Side-chain swaps in a nanobody against bacterial ribosomal protein bS6

A helical protein surface poses a chemical problem: its backbone is largely occupied with its own hydrogen bonds, and a binder must fit small nonpolar side chains while also satisfying charged ones. The site considered here, on the bacterial small ribosomal subunit protein bS6, spans two helices and their adjoining loops. All structures and binding outcomes below are computational predictions, and none comes from an assay.

Target sequence: MRHYEIVFMVHPDQSGQVPAMIERYRSIIEGAAGRIHRLEDWGRRQLAYPIAKLHKAHYVLMNIECDQATLEELESGFRFNDAVLRSLTIRRDEAVTEPSALARSGSDAEADRAPADEGSVEAAGAEPGSEAEAEA

Starting nanobody: EVQLVESGGGLVQPGGSLRLSCVGSGRSLNGLSAGWYRQAPGQEPEFLARINSRGSTSYADSVKGRFTISRDLAKSTVYLQMDYLKPEDTAVYYCNAYDYDASKWAWGQGTQVTVSS

Predicted starting complex, target first:
Amino acid sequence: MRHYEIVFMVHPDQSGQVPAMIERYRSIIEGAAGRIHRLEDWGRRQLAYPIAKLHKAHYVLMNIECDQATLEELESGFRFNDAVLRSLTIRRDEAVTEPSALARSGSDAEADRAPADEGSVEAAGAEPGSEAEAEA
Amino acid sequence: EVQLVESGGGLVQPGGSLRLSCVGSGRSLNGLSAGWYRQAPGQEPEFLARINSRGSTSYADSVKGRFTISRDLAKSTVYLQMDYLKPEDTAVYYCNAYDYDASKWAWGQGTQVTVSS
């Protein structure tokens, strides 16, 4: 079991699906003996850069503990779900349970910008999925 | 919906081997993530092994090197080969699989494994 931080971004017109998507991912993780240590639904937020001519997306943050097979299952789900615009996965050394700065204070640009696109700024080192492509 | 039936449990002496089978029906297990779990009386359920939709496997540290998960695509069957069995392996063994069409885990009824001399 390893720790991961995942941010995924949902098309703003599909925000109504986000609760069902979260429950599906929770089911996949927990049914495979994984754990979710932090889950934050950030709602629709302004993008730092347009994606597919969109200026907003619905962001969800998860900190999970799972095996590699479960992570691959989740990433495949992001890739093949048309509502998911982007996803970013970063390996962590330990569980992250504290609320993010964004959950406590709202959406200042630095907090919103930092987790979505920063392979080289993250302290975790290697970046799975550091490509700027959408996960469909 | 996929329906799962475990088989192959029984009584075995310490150091022995068993192979459990999990057969899928209603929908094939092919292309599904499937796993094995066990629960002894008075204990929490324990993850043992998983084979994902692409055939990648994961094992709990407690059984790594003794248990092997595998899949037979022609028979829509997932196996758990259990070697060097110990009295501590005594439990009801369950398989599960994630049914993407139903968006939920399907579970089998369980098969009893008893390891005692």

Numbering is sequential along each chain rather than by an antibody scheme. Every swap is in the binder, and each mutant is compared with the baseline, the best design up to that point.

The first swap, p.Tyr98Leu, replaces a CDR3 ring that rests against target Ile28. On the prediction, I'd call it a loser for binding the target. The mutant has no reliable pose, but the result suggests that a shorter, purely greasy side chain is not enough here.

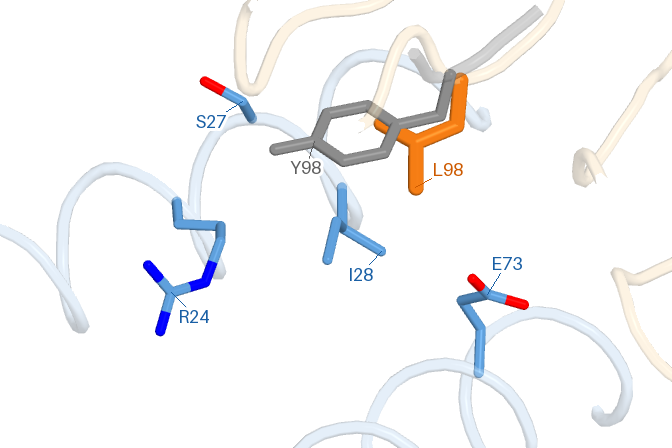
Binder p.Tyr98Leu with target Arg24, Ser27, Ile28 and Glu73; close-ups show old side chains gray, new ones orange and target residues blue. Each close-up shows one of several predicted models, with close polar atoms joined by dashes; the description keeps to bonds found in a majority of the models.

In CDR2, p.Ser58His replaces a serine lying against target Asp67. The predicted binding verdict: worsened. The complex becomes uncertain, perhaps because an imidazole ring is too bulky for the space.

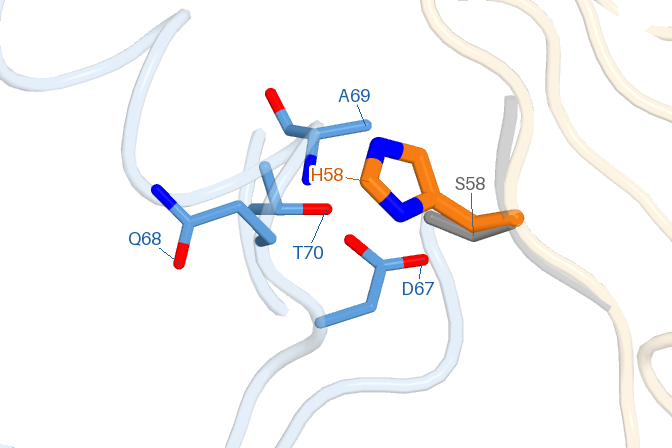
Binder p.Ser58His on the baseline pose, with target Asp67, Gln68, Ala69 and Thr70.

Binder Ser53, also in CDR2, hydrogen-bonds to target Glu73. When p.Ser53Gly goes in, predicted affinity falls. No dependable placement emerges; glycine lacks the hydroxyl that suits a carboxylate and may also loosen the loop.

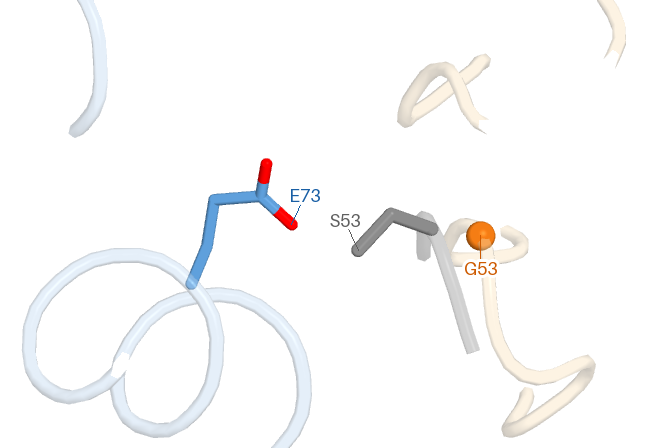
Binder p.Ser53Gly on the baseline pose, with target Glu73.

The CDR3 swap p.Trp105Tyr changes a residue that covers target Ile28, Gly31 and Ala32 and hydrogen-bonds to the backbone of Ser27. With it present, the binder's hold is expected to loosen. The pose is unresolved, but tyrosine probably cannot match both the breadth of the indole and the position of its NH.

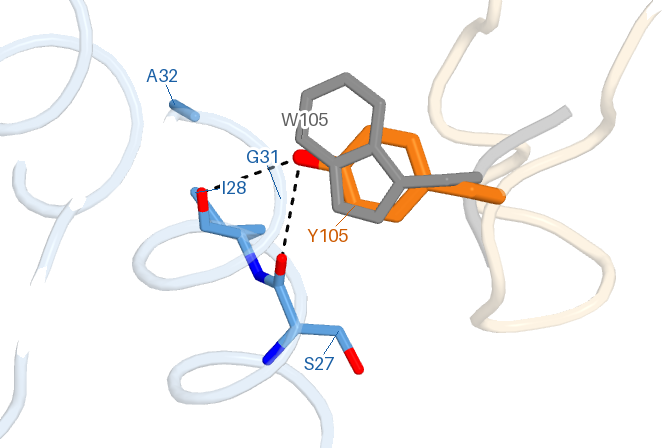
Binder p.Trp105Tyr with target Ser27, Ile28, Gly31 and Ala32.

Binder Asn52 in CDR2 touches target Ala69 and hydrogen-bonds to its backbone. The p.Asn52Val mutant is predicted to bind less strongly. Its placement is doubtful, plausibly because valine offers bulk without the amide's bonding ability.

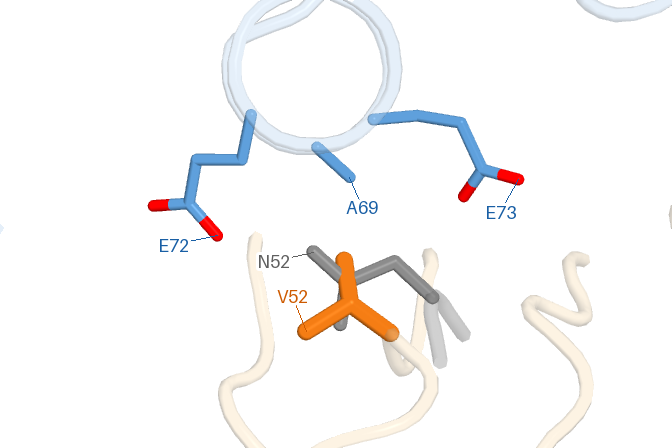
Binder p.Asn52Val with target Ala69, Glu72 and Glu73.

In CDR1, p.Ser33Thr adds a methyl group to a residue that only grazes target Glu73. I'd call it a predicted loss for binding. No trustworthy pose results, and so faint a starting contact does not explain why.

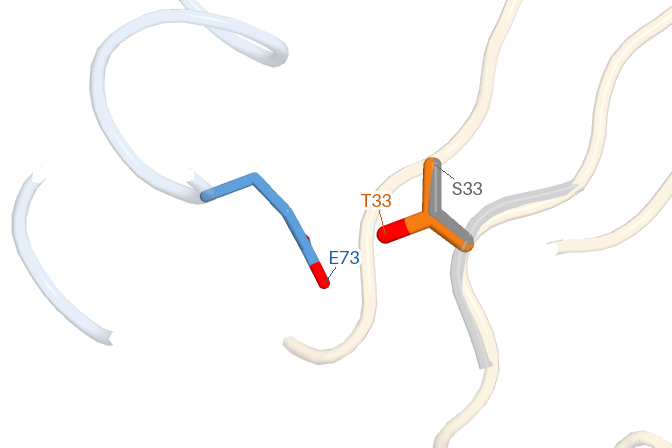
Binder p.Ser33Thr on the baseline pose, with target Glu73.

The CDR2 swap p.Arg54Gly removes a side chain that just brushes target Ser76. The computed verdict is weaker binding. The mutant cannot be placed with assurance; added loop flexibility is one possible cause.

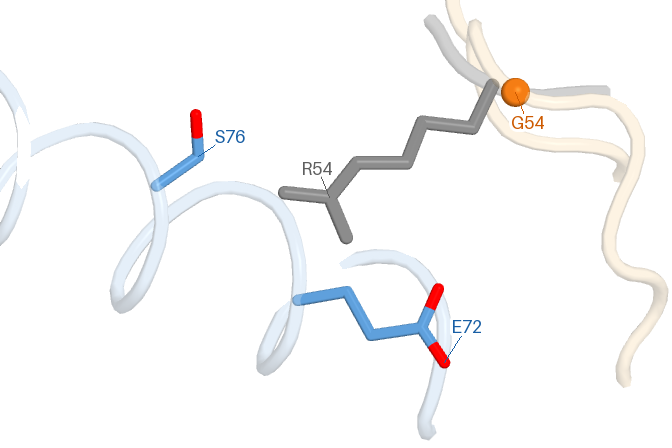
Binder p.Arg54Gly with target Glu72 and Ser76.

Binder Tyr100 in CDR3 hydrogen-bonds to target Glu73. With p.Tyr100Arg, modelled affinity drops and the pose becomes unreliable. Arginine could pair with glutamate in principle, so the ring's shape and hydroxyl position may matter more than opposite charge.

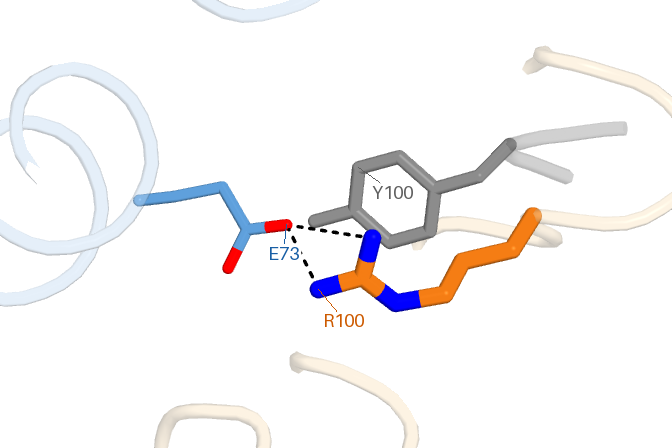
Binder p.Tyr100Arg with target Glu73.

The next mutant combines p.Arg50Lys, p.Arg54Glu and p.Ser56Ala in CDR2. Of the original residues, Arg50 leans on target Ala32, Arg54 skims Ser76, and Ser56 lightly touches Ala69 and Glu72. With these swaps, the predicted grip slackens. No clear pose remains. The loop's shift toward negative charge may disagree with an acidic helix, but no single swap can be blamed.

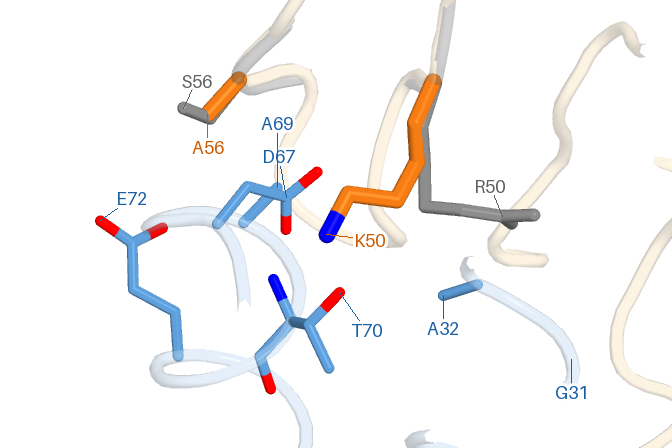
Binder p.Arg50Lys and p.Ser56Ala on the baseline pose, with target Gly31, Ala32, Asp67, Ala69, Thr70 and Glu72.

Made alone, p.Ser56Asp changes the serine at the edge of target Ala69 and Glu72. This mutant is expected to bind more weakly. Its arrangement is uncertain, though repulsion between the new carboxylate and Glu72 is a reasonable guess.

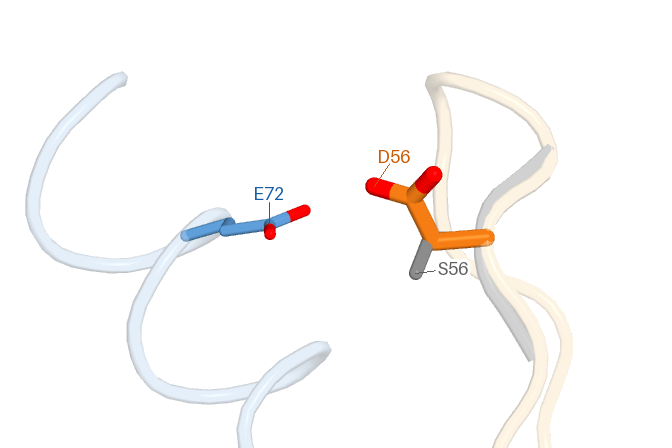
Binder p.Ser56Asp on the baseline pose, with target Glu72.

The swap p.Arg54Tyr substitutes an aromatic ring for the arginine that brushes target Ser76. As modelled, I'd count it a setback for binding. Without a credible pose the cause is open, but like glycine, tyrosine gives up a positive charge near target Glu72.

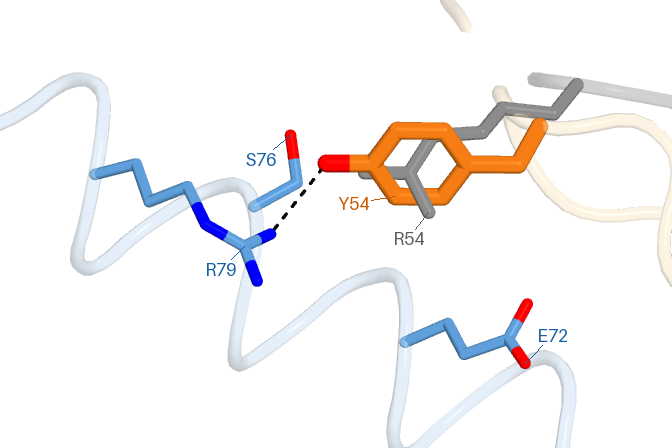
Binder p.Arg54Tyr with target Glu72, Ser76 and Arg79.

With p.Ser56Gly, the binder loses the small side chain near target Ala69 and Glu72. The predicted verdict on binding: worse. The complex is poorly defined, and glycine presumably adds mobility while offering little to pack with.

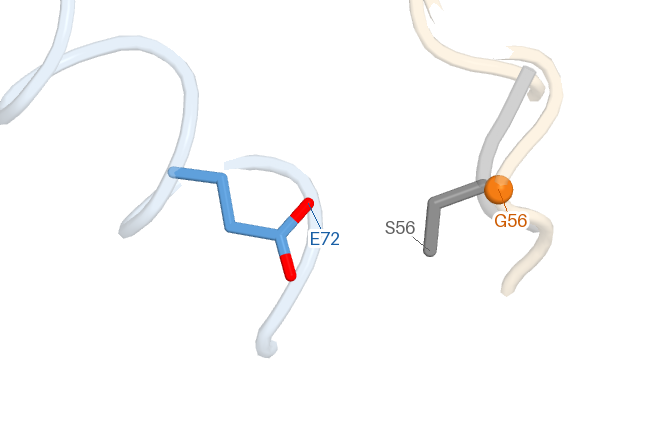
Binder p.Ser56Gly on the baseline pose, with target Glu72.

Another mutant joins p.Arg50Leu, p.Ser103Tyr and p.Trp105Leu. Binder Arg50 meets target Ala32, Ser103 in CDR3 has no stable contact, and Trp105 spans Ser27, Ile28, Gly31 and Ala32. When all are introduced, computed affinity declines. No pose is convincing; losing the arginine or the indole could be responsible, but the effects cannot be separated.

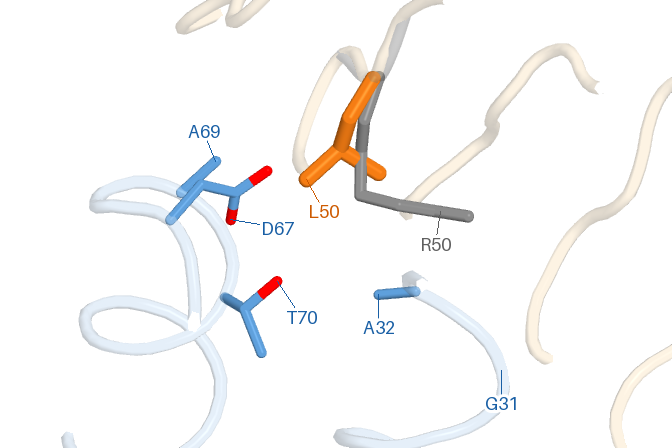
Binder p.Arg50Leu on the baseline pose, with target Gly31, Ala32, Asp67, Ala69 and Thr70.

The swap p.Ser56Leu enlarges the residue that barely reaches target Ala69 and Glu72. Provided it is present, the binder's hold is predicted to tighten, and this mutant becomes the baseline. Leu56 packs against Glu72, probably using the glutamate's hydrocarbon stem, which glycine would miss and aspartate would approach with like charge. Meanwhile, binder framework residue Tyr37 shifts its hydrogen bond from the backbone of target Gly31 to that of Ala32 and settles against Ala32 and Ala33.

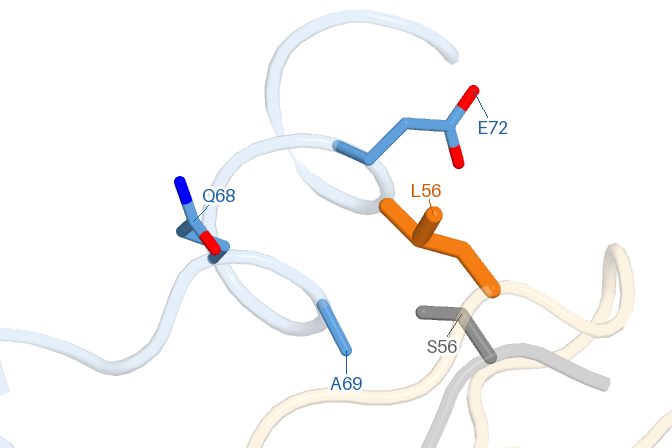
Binder p.Ser56Leu with target Gln68, Ala69 and Glu72.

In this baseline, binder Arg50 lies against target Asp67, Ala69 and Thr70, with a salt bridge to Asp67 and a hydrogen bond to Thr70. The p.Arg50Glu mutant is predicted to bind far less strongly. It has no assured pose, and charge reversal likely turns attraction to Asp67 into repulsion. The earlier lysine and leucine mutants fit a need for arginine, although both carry other swaps.

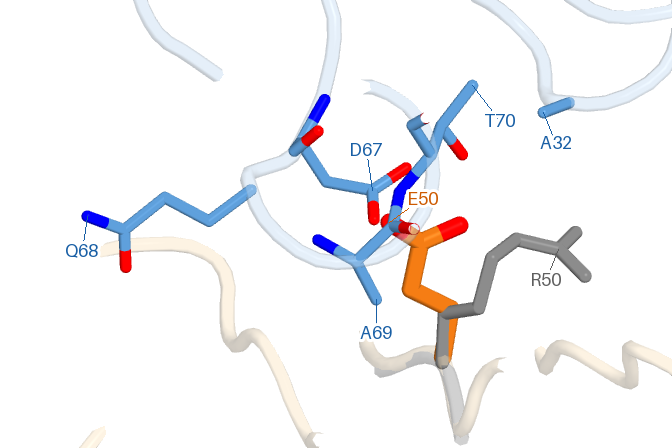
Binder p.Arg50Glu on the baseline pose, with target Ala32, Asp67, Gln68, Ala69 and Thr70.

The swap p.Tyr98Arg revisits the ring resting on target Ile28. I'd call it a large predicted win for binding, and it is carried forward. Arg98 keeps the Ile28 contact and adds a hydrogen bond to target Ser27. A long stem with a polar tip seems able to serve both, as leucine cannot. Nearby, binder Tyr100 gives up its bond to target Glu73 and packs against Arg24, Ile28 and Gly77.

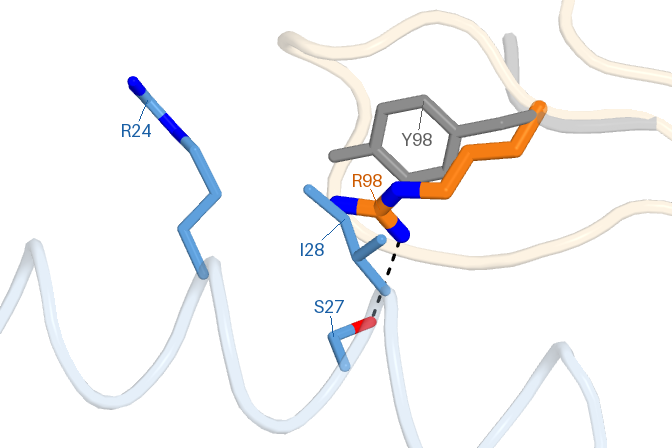
Binder p.Tyr98Arg with target Arg24, Ser27 and Ile28.

The next mutant brings together p.Ser33Leu, p.Arg54His and p.Ser103Gln. In the baseline, Ser33 grazes target Glu73 and Ser103 grazes Ser27, while Arg54 forms a salt bridge with Glu72 but sits near the like-charged Arg79. The predicted binding verdict: improved, making this the new baseline.

Leu33 now packs against target Thr70 and Glu73, His54 rests on and hydrogen-bonds to Glu72, and Gln103 touches Arg24. Leucine may fill space beyond threonine's reach, and histidine may satisfy Glu72 with less repulsion from Arg79, but the credit belongs to the set. Elsewhere, binder Arg50 bonds to the backbone of target Ala32, Asn52 meets Glu73, and Tyr37 stops packing on Ala32. Binder Tyr100 regains its bond to Glu73 while leaving Arg24 and Ile28.

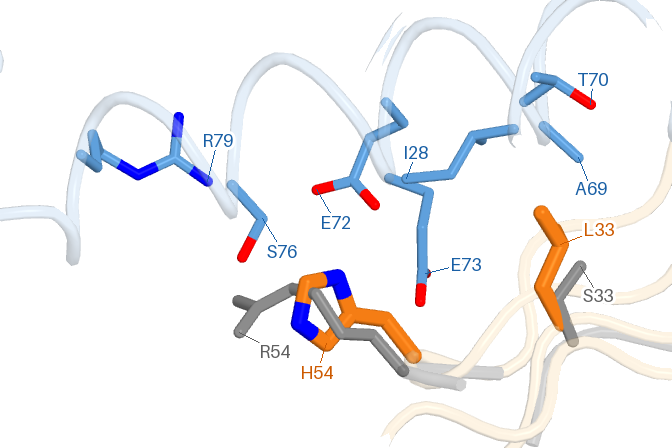
Binder p.Arg54His and p.Ser33Leu with target Ile28, Ala69, Thr70, Glu72, Glu73, Ser76 and Arg79.

The swap p.Trp105Ile replaces the indole that bonds to the backbone of target Ser27 and covers Ile28, Gly31 and Ala32. Once it is in the binder, predicted affinity falls, so the baseline stays. Ile105 hardly reaches Ser27, and the pose shifts. Binder Leu33 moves from target Thr70 to Ile28, Tyr37 packs against Gly31, and framework Phe47 leaves Met1 and Asp67 for Ala32. Together with the tyrosine result, this suggests that the broad indole helps fix the binder's position.

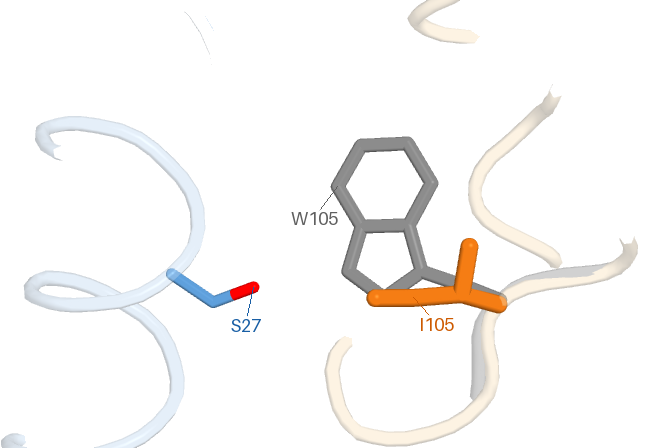
Binder p.Trp105Ile with target Ser27, the old binder overlaid on the new pose.

The best design overall carries p.Ser33Leu, p.Arg54His, p.Ser56Leu, p.Tyr98Arg and p.Ser103Gln. It is predicted to bind far better than the start, with a confidently modelled interface.

Final nanobody: EVQLVESGGGLVQPGGSLRLSCVGSGRSLNGLLAGWYRQAPGQEPEFLARINSHGLTSYADSVKGRFTISRDLAKSTVYLQMDYLKPEDTAVYYCNARDYDAQKWAWGQGTQVTVSS

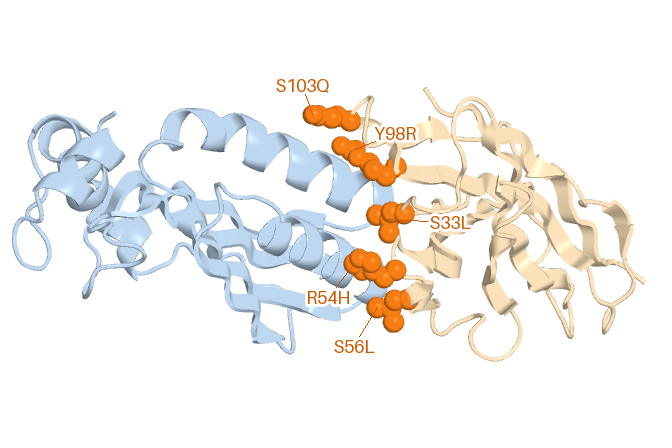
The final complex, with the target pale blue, the binder pale orange and the changed side chains as orange spheres.

Along the target's Ser27 to Ala32 stretch, the predictions favor broad cover combined with hydrogen bonding: binder Trp105 over the small residues and Arg98 reaching Ser27 and Ile28. Binder Tyr37 and Asn96, neither varied here, bond to the backbone of Gly31. Along the acidic Asp67 to Glu73 stretch, the predictions favor Arg50 opposite Asp67, compact polar groups at binder positions 52, 53 and 58, Tyr100 toward Glu73, and leucine at 56 against Glu72. Binder Leu33, His54 and Gln103 are supported only as a group. They disfavor acids at binder positions 50 and 56, glycine at 53, 54 or 56, a ring at 58, purely nonpolar replacements at 52 or 98, and smaller substitutes for Trp105.